Student: What are the two sequences we start from?

Tutor: The target is a Saposin B-type domain-containing protein from the hookworm Ancylostoma caninum, possibly one domain of it: MKAILFVLSALTAITLTTGEINKDCRACLFITAVIKKAMVHGQEIVSDKITAITCPKLMQSDPRHMEKVCKRVIADTVGSSALLKKIKRGKKLGNWMSYFCSRELPKKYCPDGYHNPRLFRELSKI
The binder is a 65-residue minibinder, and this is our first reference: DEEDAFIATLSPGERDMLKFSYSFAIDVAKVFKKNAAASSSSSSADNVKYWKDHIKYLKKLKKKL

Predicted starting complex, target first:
């Protein structure tokens, strides 16, 4: 029992630091930040345009998987006026983005309670 | 300064993540600048200047990493 819990904790830590899970969360956070920036500055919020801006750089390390993630995040977000309103109301510091990417999107990209103040601080500068 | 002190606390992985973030943001800002330049709005020149200055700011941040 204790050895199994210790192994599960170690696997969870390894999973959180692996590129695939972290890349999904990172992609969701960056796409969400771009959509918010586009809203704030009166740029057009259209799936094809957001895809063209964001997806190529996100696809560098795992192109087939990251293409699916990137396009799914954009389609689900841009296709929902309710989700776009949540992004519009979000604060600069980006804590809302973790909840958005873990609980509010149809698919979970970020772990529950994901908190990265250094990343959130930098996302607010985008 | 406070930005330099913050950067000094970063792991290599955190530095790489921030370099990616700034590079990403610069690419996005260049597209928004192009969109502003193509606009027929009376604000077109002001918007282009905003994005030009923002790109300079992001490049300065990235250079510190």
């Amino acid at each position: 029992m204790k050895a199994i819990l210790f192994v599960l904790s170690a696997l969870t830590a390894i999973t959180l630091t692996t590129g695939e899970i972290n890349k999904d969360c990172r992609a969701c956070l960056f796409i969400t930040a771009v959509i918010k920036k586009a809203m704030v500055h009166g740029q057009e919020i259209v799936s094809d345009k957001i895809t063209a801006i964001t997806c190529p750089k996100l696809m560098q390390s795992d192109p087939r998987h990251m293409e699916k993630v990137c396009k799914r995040v954009i389609a689900d977000t841009v296709g929902s006026s309710a989700l776009l309103k949540k992004i519009k109301r979000g604060k600069k510091l980006g804590n809302w983005m973790s909840y958005f990417c873990s609980r509010e999107l149809p698919k979970k990209y970020c772990p529950d309670g994901y908190h990265n103040p250094r990343l959130f601080r930098e996302l607010s500068k985008i | 300064d406070e930005e330099d002190a913050f950067i000094a606390t970063l792991s290599p992985g955190e530095r790489d993540m921030l370099k990616f973030s700034y590079s990403f943001a610069i690419d996005v800002a260049k597209v928004f600048k192009k969109n502003a330049a193509a606009s027929s709005s009376s604000s077109s020149a002001d918007n282009v200047k905003y994005w030009k200055d923002h790109i300079k700011y992001l490049k300065k941040l990235k250079k510190k990493l």

Student: Where does the binder sit?

Tutor: Mostly on target helices. The target offers a greasy patch, including F30, V34, I53 and L58, ringed by positive residues such as R26, K37, K57, R118 and K125. E122 adds a negative charge, H41 lies near one edge, and Q43 and I126 are in loops. The binder's helix 2 makes most of the contacts, with help from helices 1 and 3. Structures and verdicts here are all computed; nobody has measured an affinity, so whether any variant really binds is unknown.

Student: For the F32→M variant, which way is binding predicted to move?

Tutor: In the reference, F32 on helix 2 lies against the target's K37, A38 and Q43. The prediction is downward, by a wide margin, so F32 stays. The model can't settle on a position for this variant, leaving no new contacts to read. Methionine is greasy too, but it has no aromatic ring, and that may be what is missed.

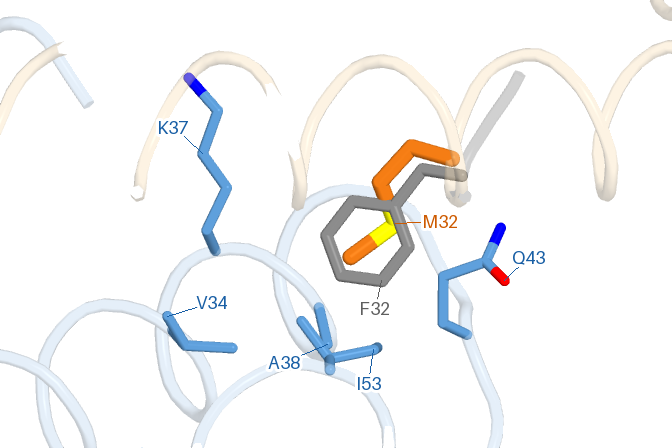
Binder F32→M with target residues V34, K37, A38, Q43 and I53; the old side chain is gray, the new one orange and the target blue. Throughout, dashed lines are the polar contacts of just the one model drawn; the discussion ignores those that don't recur across predictions.

Student: On helix 3, is W51→T a neutral change as far as binding goes?

Tutor: W51 rests against the target's H41. No, the substitution is predicted to be detrimental, and strongly so; the reference is unchanged. Again the model offers no trustworthy placement. Threonine is far smaller than tryptophan and has no ring, so it probably can't cover H41 in the same way.

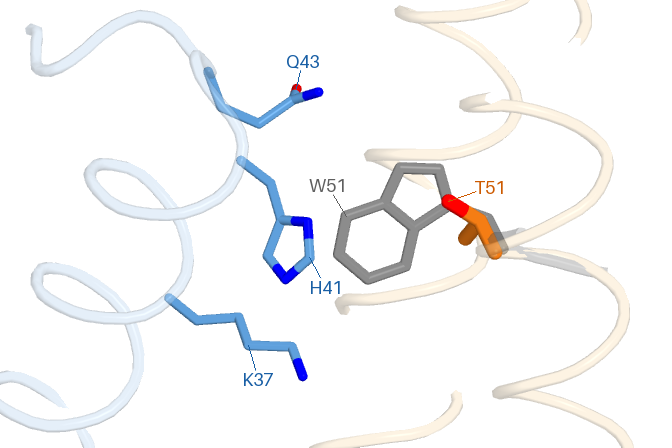
Binder W51→T, laid onto the earlier design's pose, with target residues K37, H41 and Q43.

Student: Back at F32, does F32→S reduce the binder's predicted affinity?

Tutor: The residue being replaced is the same phenylalanine beside K37, A38 and Q43. Yes, affinity is predicted to fall a long way, and the reference keeps F32. No reliable pose emerges here either. Serine is small and polar, so it likely gives up most of the surface that the ring buries.

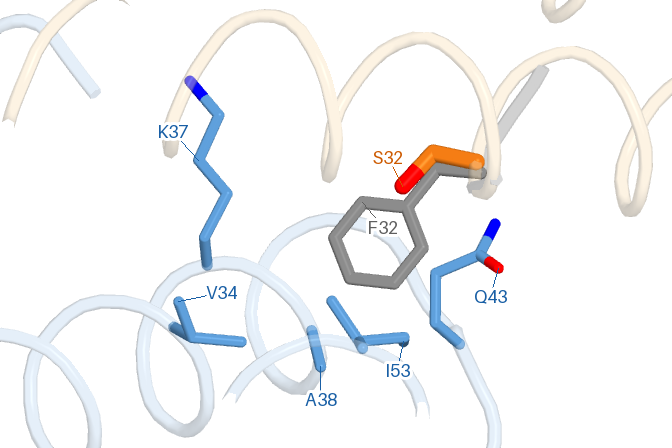
Binder F32→S, laid onto the earlier design's pose, with target residues V34, K37, A38, Q43 and I53.

Student: What's the verdict on S23→D, in the middle of helix 2?

Tutor: S23 hydrogen-bonds to the target's K57. The prediction is favourable: binding improves, and D23 joins the reference. The aspartate still lies against K57, while nearby F20 loses its contact with R26. A negative charge beside a lysine is a plausible reason for the gain, although the model shows close contact there and not a formed salt bridge.

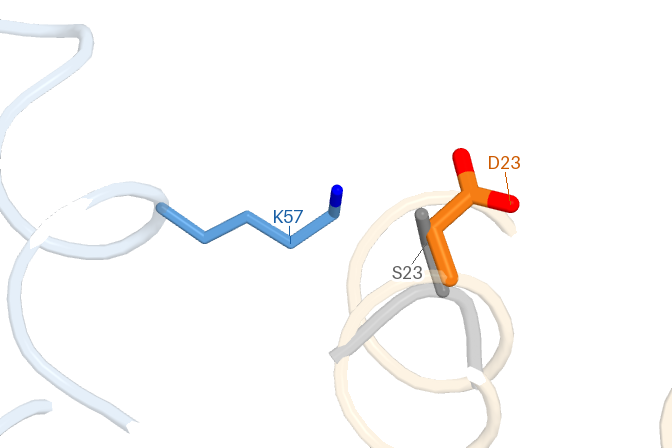
Binder S23→D with target residue K57.

Student: With D23 in place, which way does the F32→Y variant go?

Tutor: F32 still sits against the target's K37, A38 and Q43. Downward: binding is predicted to deteriorate badly, and the substitution is dropped. The model finds no dependable pose. Tyrosine keeps the ring and adds a hydroxyl, so a ring alone doesn't seem to be enough; the extra polar group may be unwelcome there.

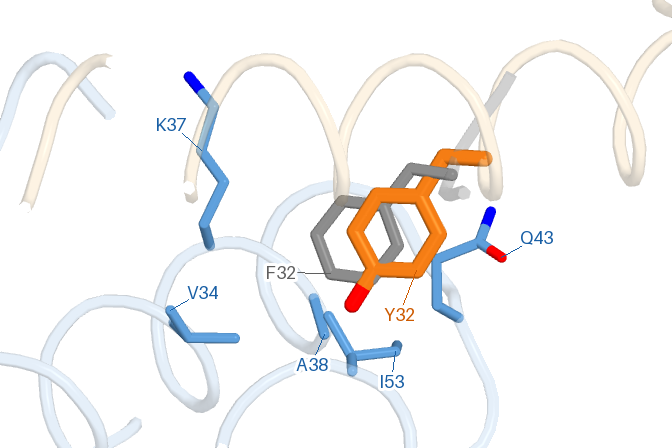
Binder F32→Y with target residues V34, K37, A38, Q43 and I53.

Student: Is F20→M neutral for binding?

Tutor: F20, on helix 2, packs against F30, K57 and L58 of the target. No, it's predicted to be detrimental, with a large drop, so F20 remains. The variant has no pose firm enough to interpret. Methionine is flexible and lacks the flat ring, which may make it a poor stand-in against F30 and L58.

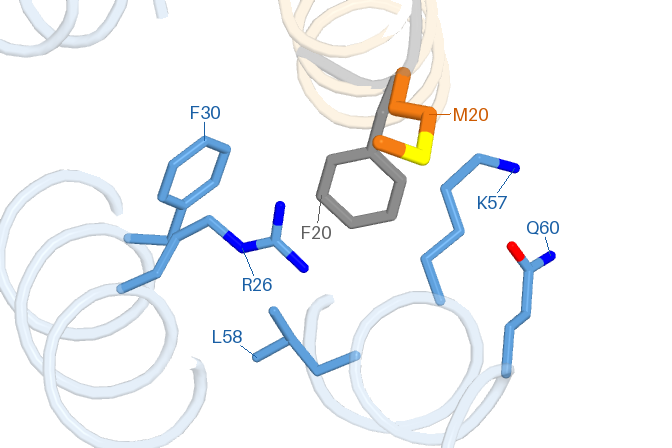
Binder F20→M, laid onto the earlier design's pose, with target residues R26, F30, K57, L58 and Q60.

Student: And F6→Q on helix 1, does it reduce predicted affinity?

Tutor: In the current reference, F6 lies against two target arginines, R118 and R121. No, affinity is predicted to increase, and Q6 is carried forward. The glutamine hydrogen-bonds to R121. Elsewhere, M17 picks up I21 and R26, and Y22 picks up I126, but E3 loses its salt bridge with R121, E14 its contact with R118, and F32 its contact with K37. A polar side chain may suit an arginine-rich spot, yet with contacts both won and lost, the gain isn't clearly explained.

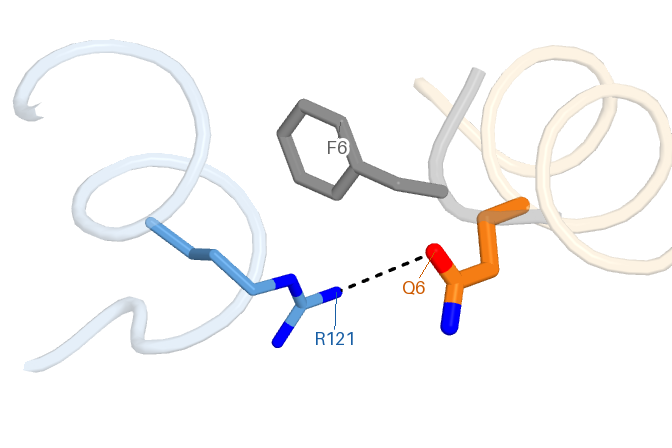
Binder F6→Q, with the old binder laid onto the new pose, and target residue R121.

Student: The reference now has Q6 and D23. What's the verdict on M17→E?

Tutor: M17, near the start of helix 2, touches the target's I21, R26 and L119. Favourable: binding is predicted to improve, and E17 enters the reference. The glutamate forms a salt bridge with R26. F20 also regains R26 and F24 reaches I126, while S21 trades F30 for E122, Y22 loses its hydrogen bond to E122, and L10 loses R118. Placing a negative charge opposite an arginine is the likeliest reason.

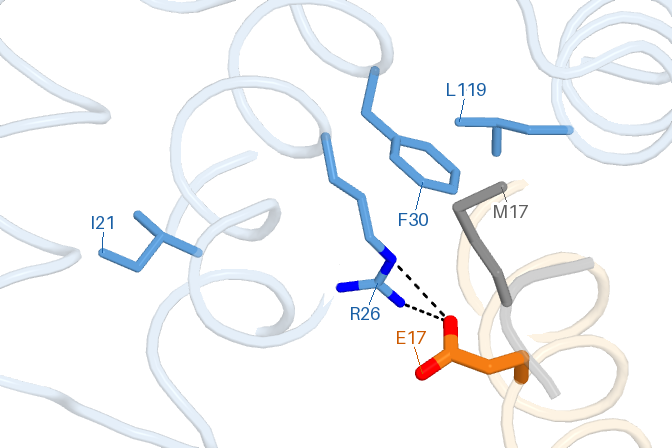
Binder M17→E with target residues I21, R26, F30 and L119.

Student: For the A25→D variant, which direction is predicted?

Tutor: A25 is a small residue on helix 2 that touches the target's I126. Downward, and steeply; A25 stays. The new aspartate does make a salt bridge with K37, and L18 gains R118. But F24 and V28 both lose I126, and H54 loses its hydrogen bond to the backbone of K125. A charge probably fits badly where a small nonpolar residue met I126, and one salt bridge doesn't make up for it.

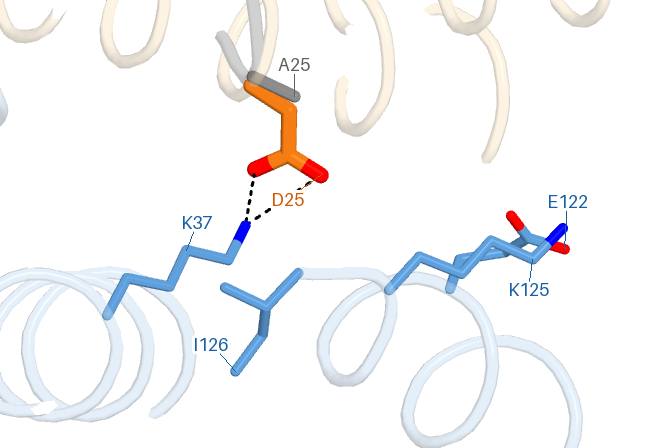
Binder A25→D with target residues K37, E122, K125 and I126.

Student: Is N35→L a neutral change?

Tutor: N35, late in helix 2, hydrogen-bonds to the target's Q43. No, it's predicted to be strongly detrimental, so N35 is kept. The leucine packs against I53 instead, the whole pose shifts, W51 gains K37, and F20 loses L58. Leucine's side chain can't hydrogen-bond, so losing the partner for Q43 is a reasonable suspect.

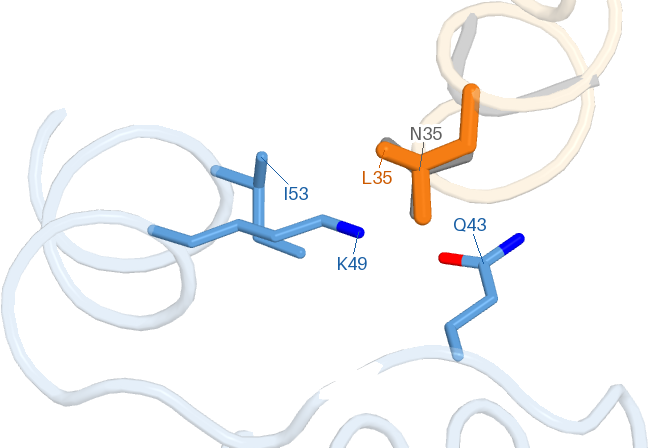
Binder N35→L, with the old binder laid onto the new pose, and target residues Q43, K49 and I53.

Student: Suppose we put the phenylalanine back at position 6. Does Q6→F reduce predicted affinity?

Tutor: In the present reference, which includes E17, Q6 no longer holds any lasting contact with the target. No, affinity is predicted to stay about steady, and the reference keeps Q6. The phenylalanine lies against R121, and E3 regains a salt bridge with that arginine. So glutamine's earlier advantage doesn't show in this context. Position 6 may simply tolerate either residue now.

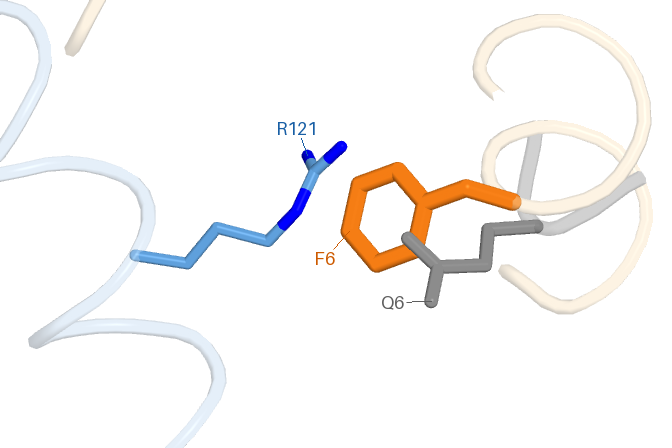
Binder Q6→F with target residue R121.

Student: What's the verdict on N47→K, on helix 3?

Tutor: N47 has no steady contact with the target. Neutral: predicted binding is about unchanged, and N47 stays. The lysine only grazes H41. A side chain with so little to touch probably has little to win or lose, even when it gains a charge.

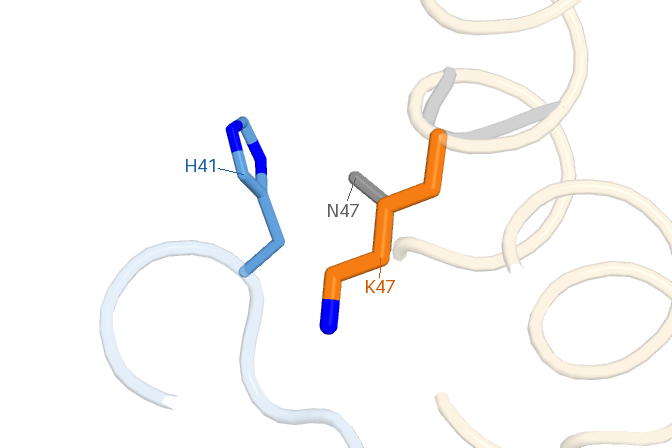
Binder N47→K with target residue H41.

Student: For the H54→E variant, which way does binding go?

Tutor: H54, on helix 3, hydrogen-bonds to the target's backbone at K125 and I126. Downward, with a large predicted loss; H54 stays. The glutamate makes only faint contact with K37 and K125. W51 gains K37, but S21 loses E122, V28 loses I126, and L61 loses K125. Glutamate's charge might have seemed well matched to those lysines, yet no salt bridge forms, and the lost backbone hydrogen bonds are the likelier explanation.

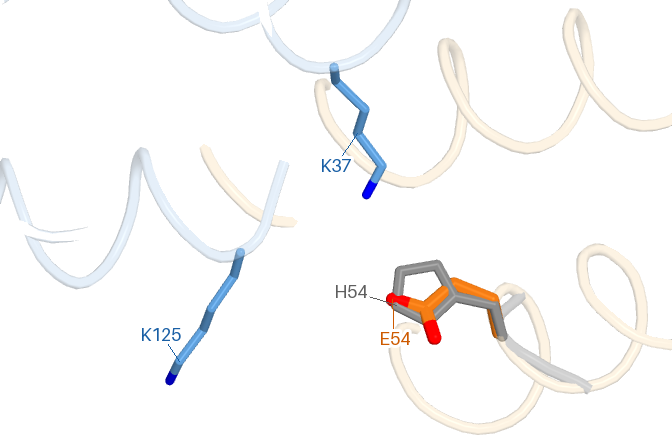
Binder H54→E, with the old binder laid onto the new pose, and target residues K37 and K125.

Student: Is F24→M neutral?

Tutor: F24, at the centre of helix 2, packs against six target residues: F30, V34, T54, K57, L58 and I126. No, it's predicted to be highly detrimental, and F24 stays. The methionine keeps only F30 and K57. S21 and Y22 find new contacts at E122 and K125, and F32 at I53, but E17 loses its salt bridge with R26, and F20 loses both R26 and F30. Methionine's slimmer, ringless side chain probably fills the greasy patch less well.

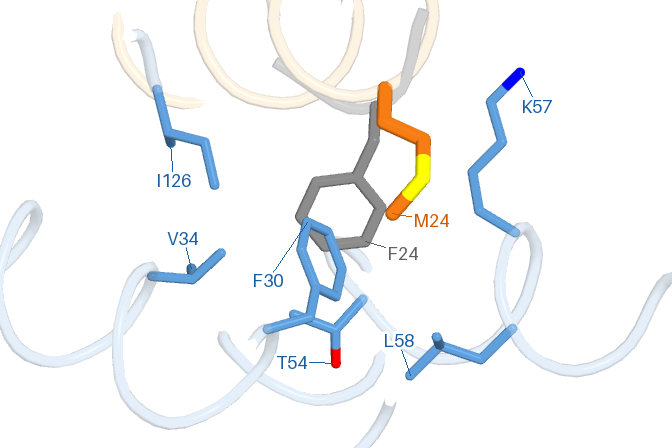
Binder F24→M with target residues F30, V34, T54, K57, L58 and I126.

Student: Does E17→Q reduce predicted affinity?

Tutor: E17 holds a salt bridge with the target's R26. No, affinity is predicted to hold about steady, so the reference keeps E17. The glutamine hydrogen-bonds to R26, while E3 gains a salt bridge with R121 and S21 a hydrogen bond to E122. A polar partner for R26 may matter more here than a full negative charge.

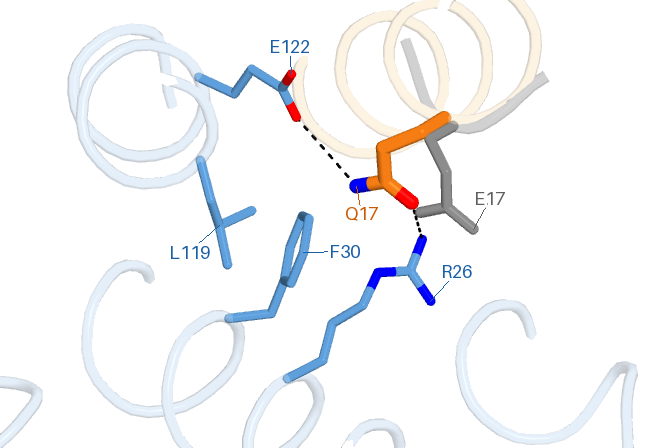
Binder E17→Q with target residues R26, F30, L119 and E122.

Student: Last, what's the verdict on F24→G?

Tutor: The starting point is the same F24, with its six target neighbours. Unfavourable: much weaker binding is predicted, and F24 stays. Glycine leaves just a slight touch on K57. Y22 gains K125 and W51 gains K37, but E17 again loses R26, and F20 loses R26 and F30. With no side chain, glycine can't fill the space the ring occupied.

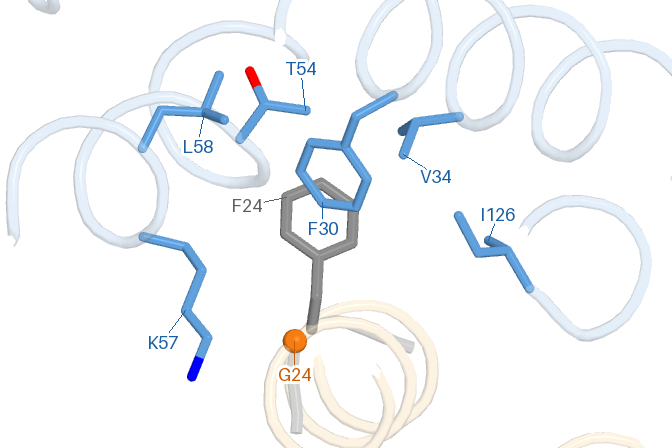
Binder F24→G with target residues F30, V34, T54, K57, L58 and I126.

Student: So which design comes out on top?

Tutor: The reference carrying F6→Q, M17→E and S23→D, predicted to be far better than the start: DEEDAQIATLSPGERDELKFSYDFAIDVAKVFKKNAAASSSSSSADNVKYWKDHIKYLKKLKKKL

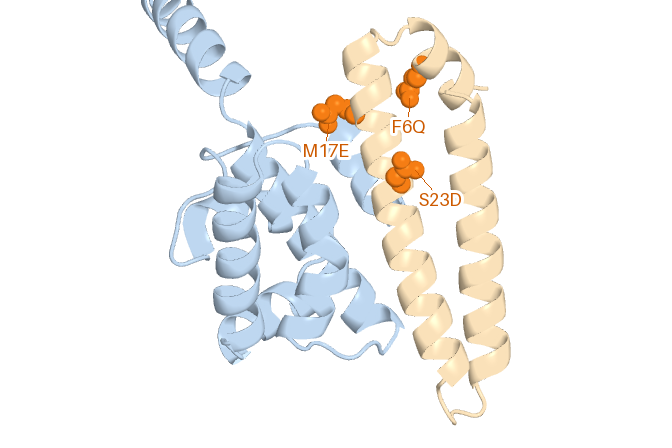
The whole final complex, target pale blue and binder pale orange, with the side chains that differ from the start as orange spheres.

Student: What does this target want from a binder, then?

Tutor: The predictions favor aromatic rings on helix 2 against the greasy patch. F24 meets F30, V34, T54, K57, L58 and I126, and neither methionine nor glycine replaces it. F20 meets much of the same surface, and methionine fails there too. F32, beside K37, A38 and Q43, is the strictest: methionine, serine and even tyrosine all cost dearly. On helix 3, W51 covers H41, and threonine is no substitute.

Around that patch, they favor polar or negative side chains facing the target's positive ones. Position 17 does better with glutamate than methionine opposite R26, and glutamine does about as well. Aspartate beats serine at position 23, beside K57. Position 6 is less certain: glutamine helped at first, but phenylalanine later matched it.

Keep the specific hydrogen bonds as well, N35 to Q43 and H54 to the backbone at K125 and I126; leucine and glutamate, respectively, were poor replacements. Avoid trimming the large rings, and avoid putting a charge at A25, which needs to stay small and nonpolar beside I126 as far as the one substitution tried there can tell. An added charge isn't a benefit in itself: at position 47, with almost nothing to touch, it changed little.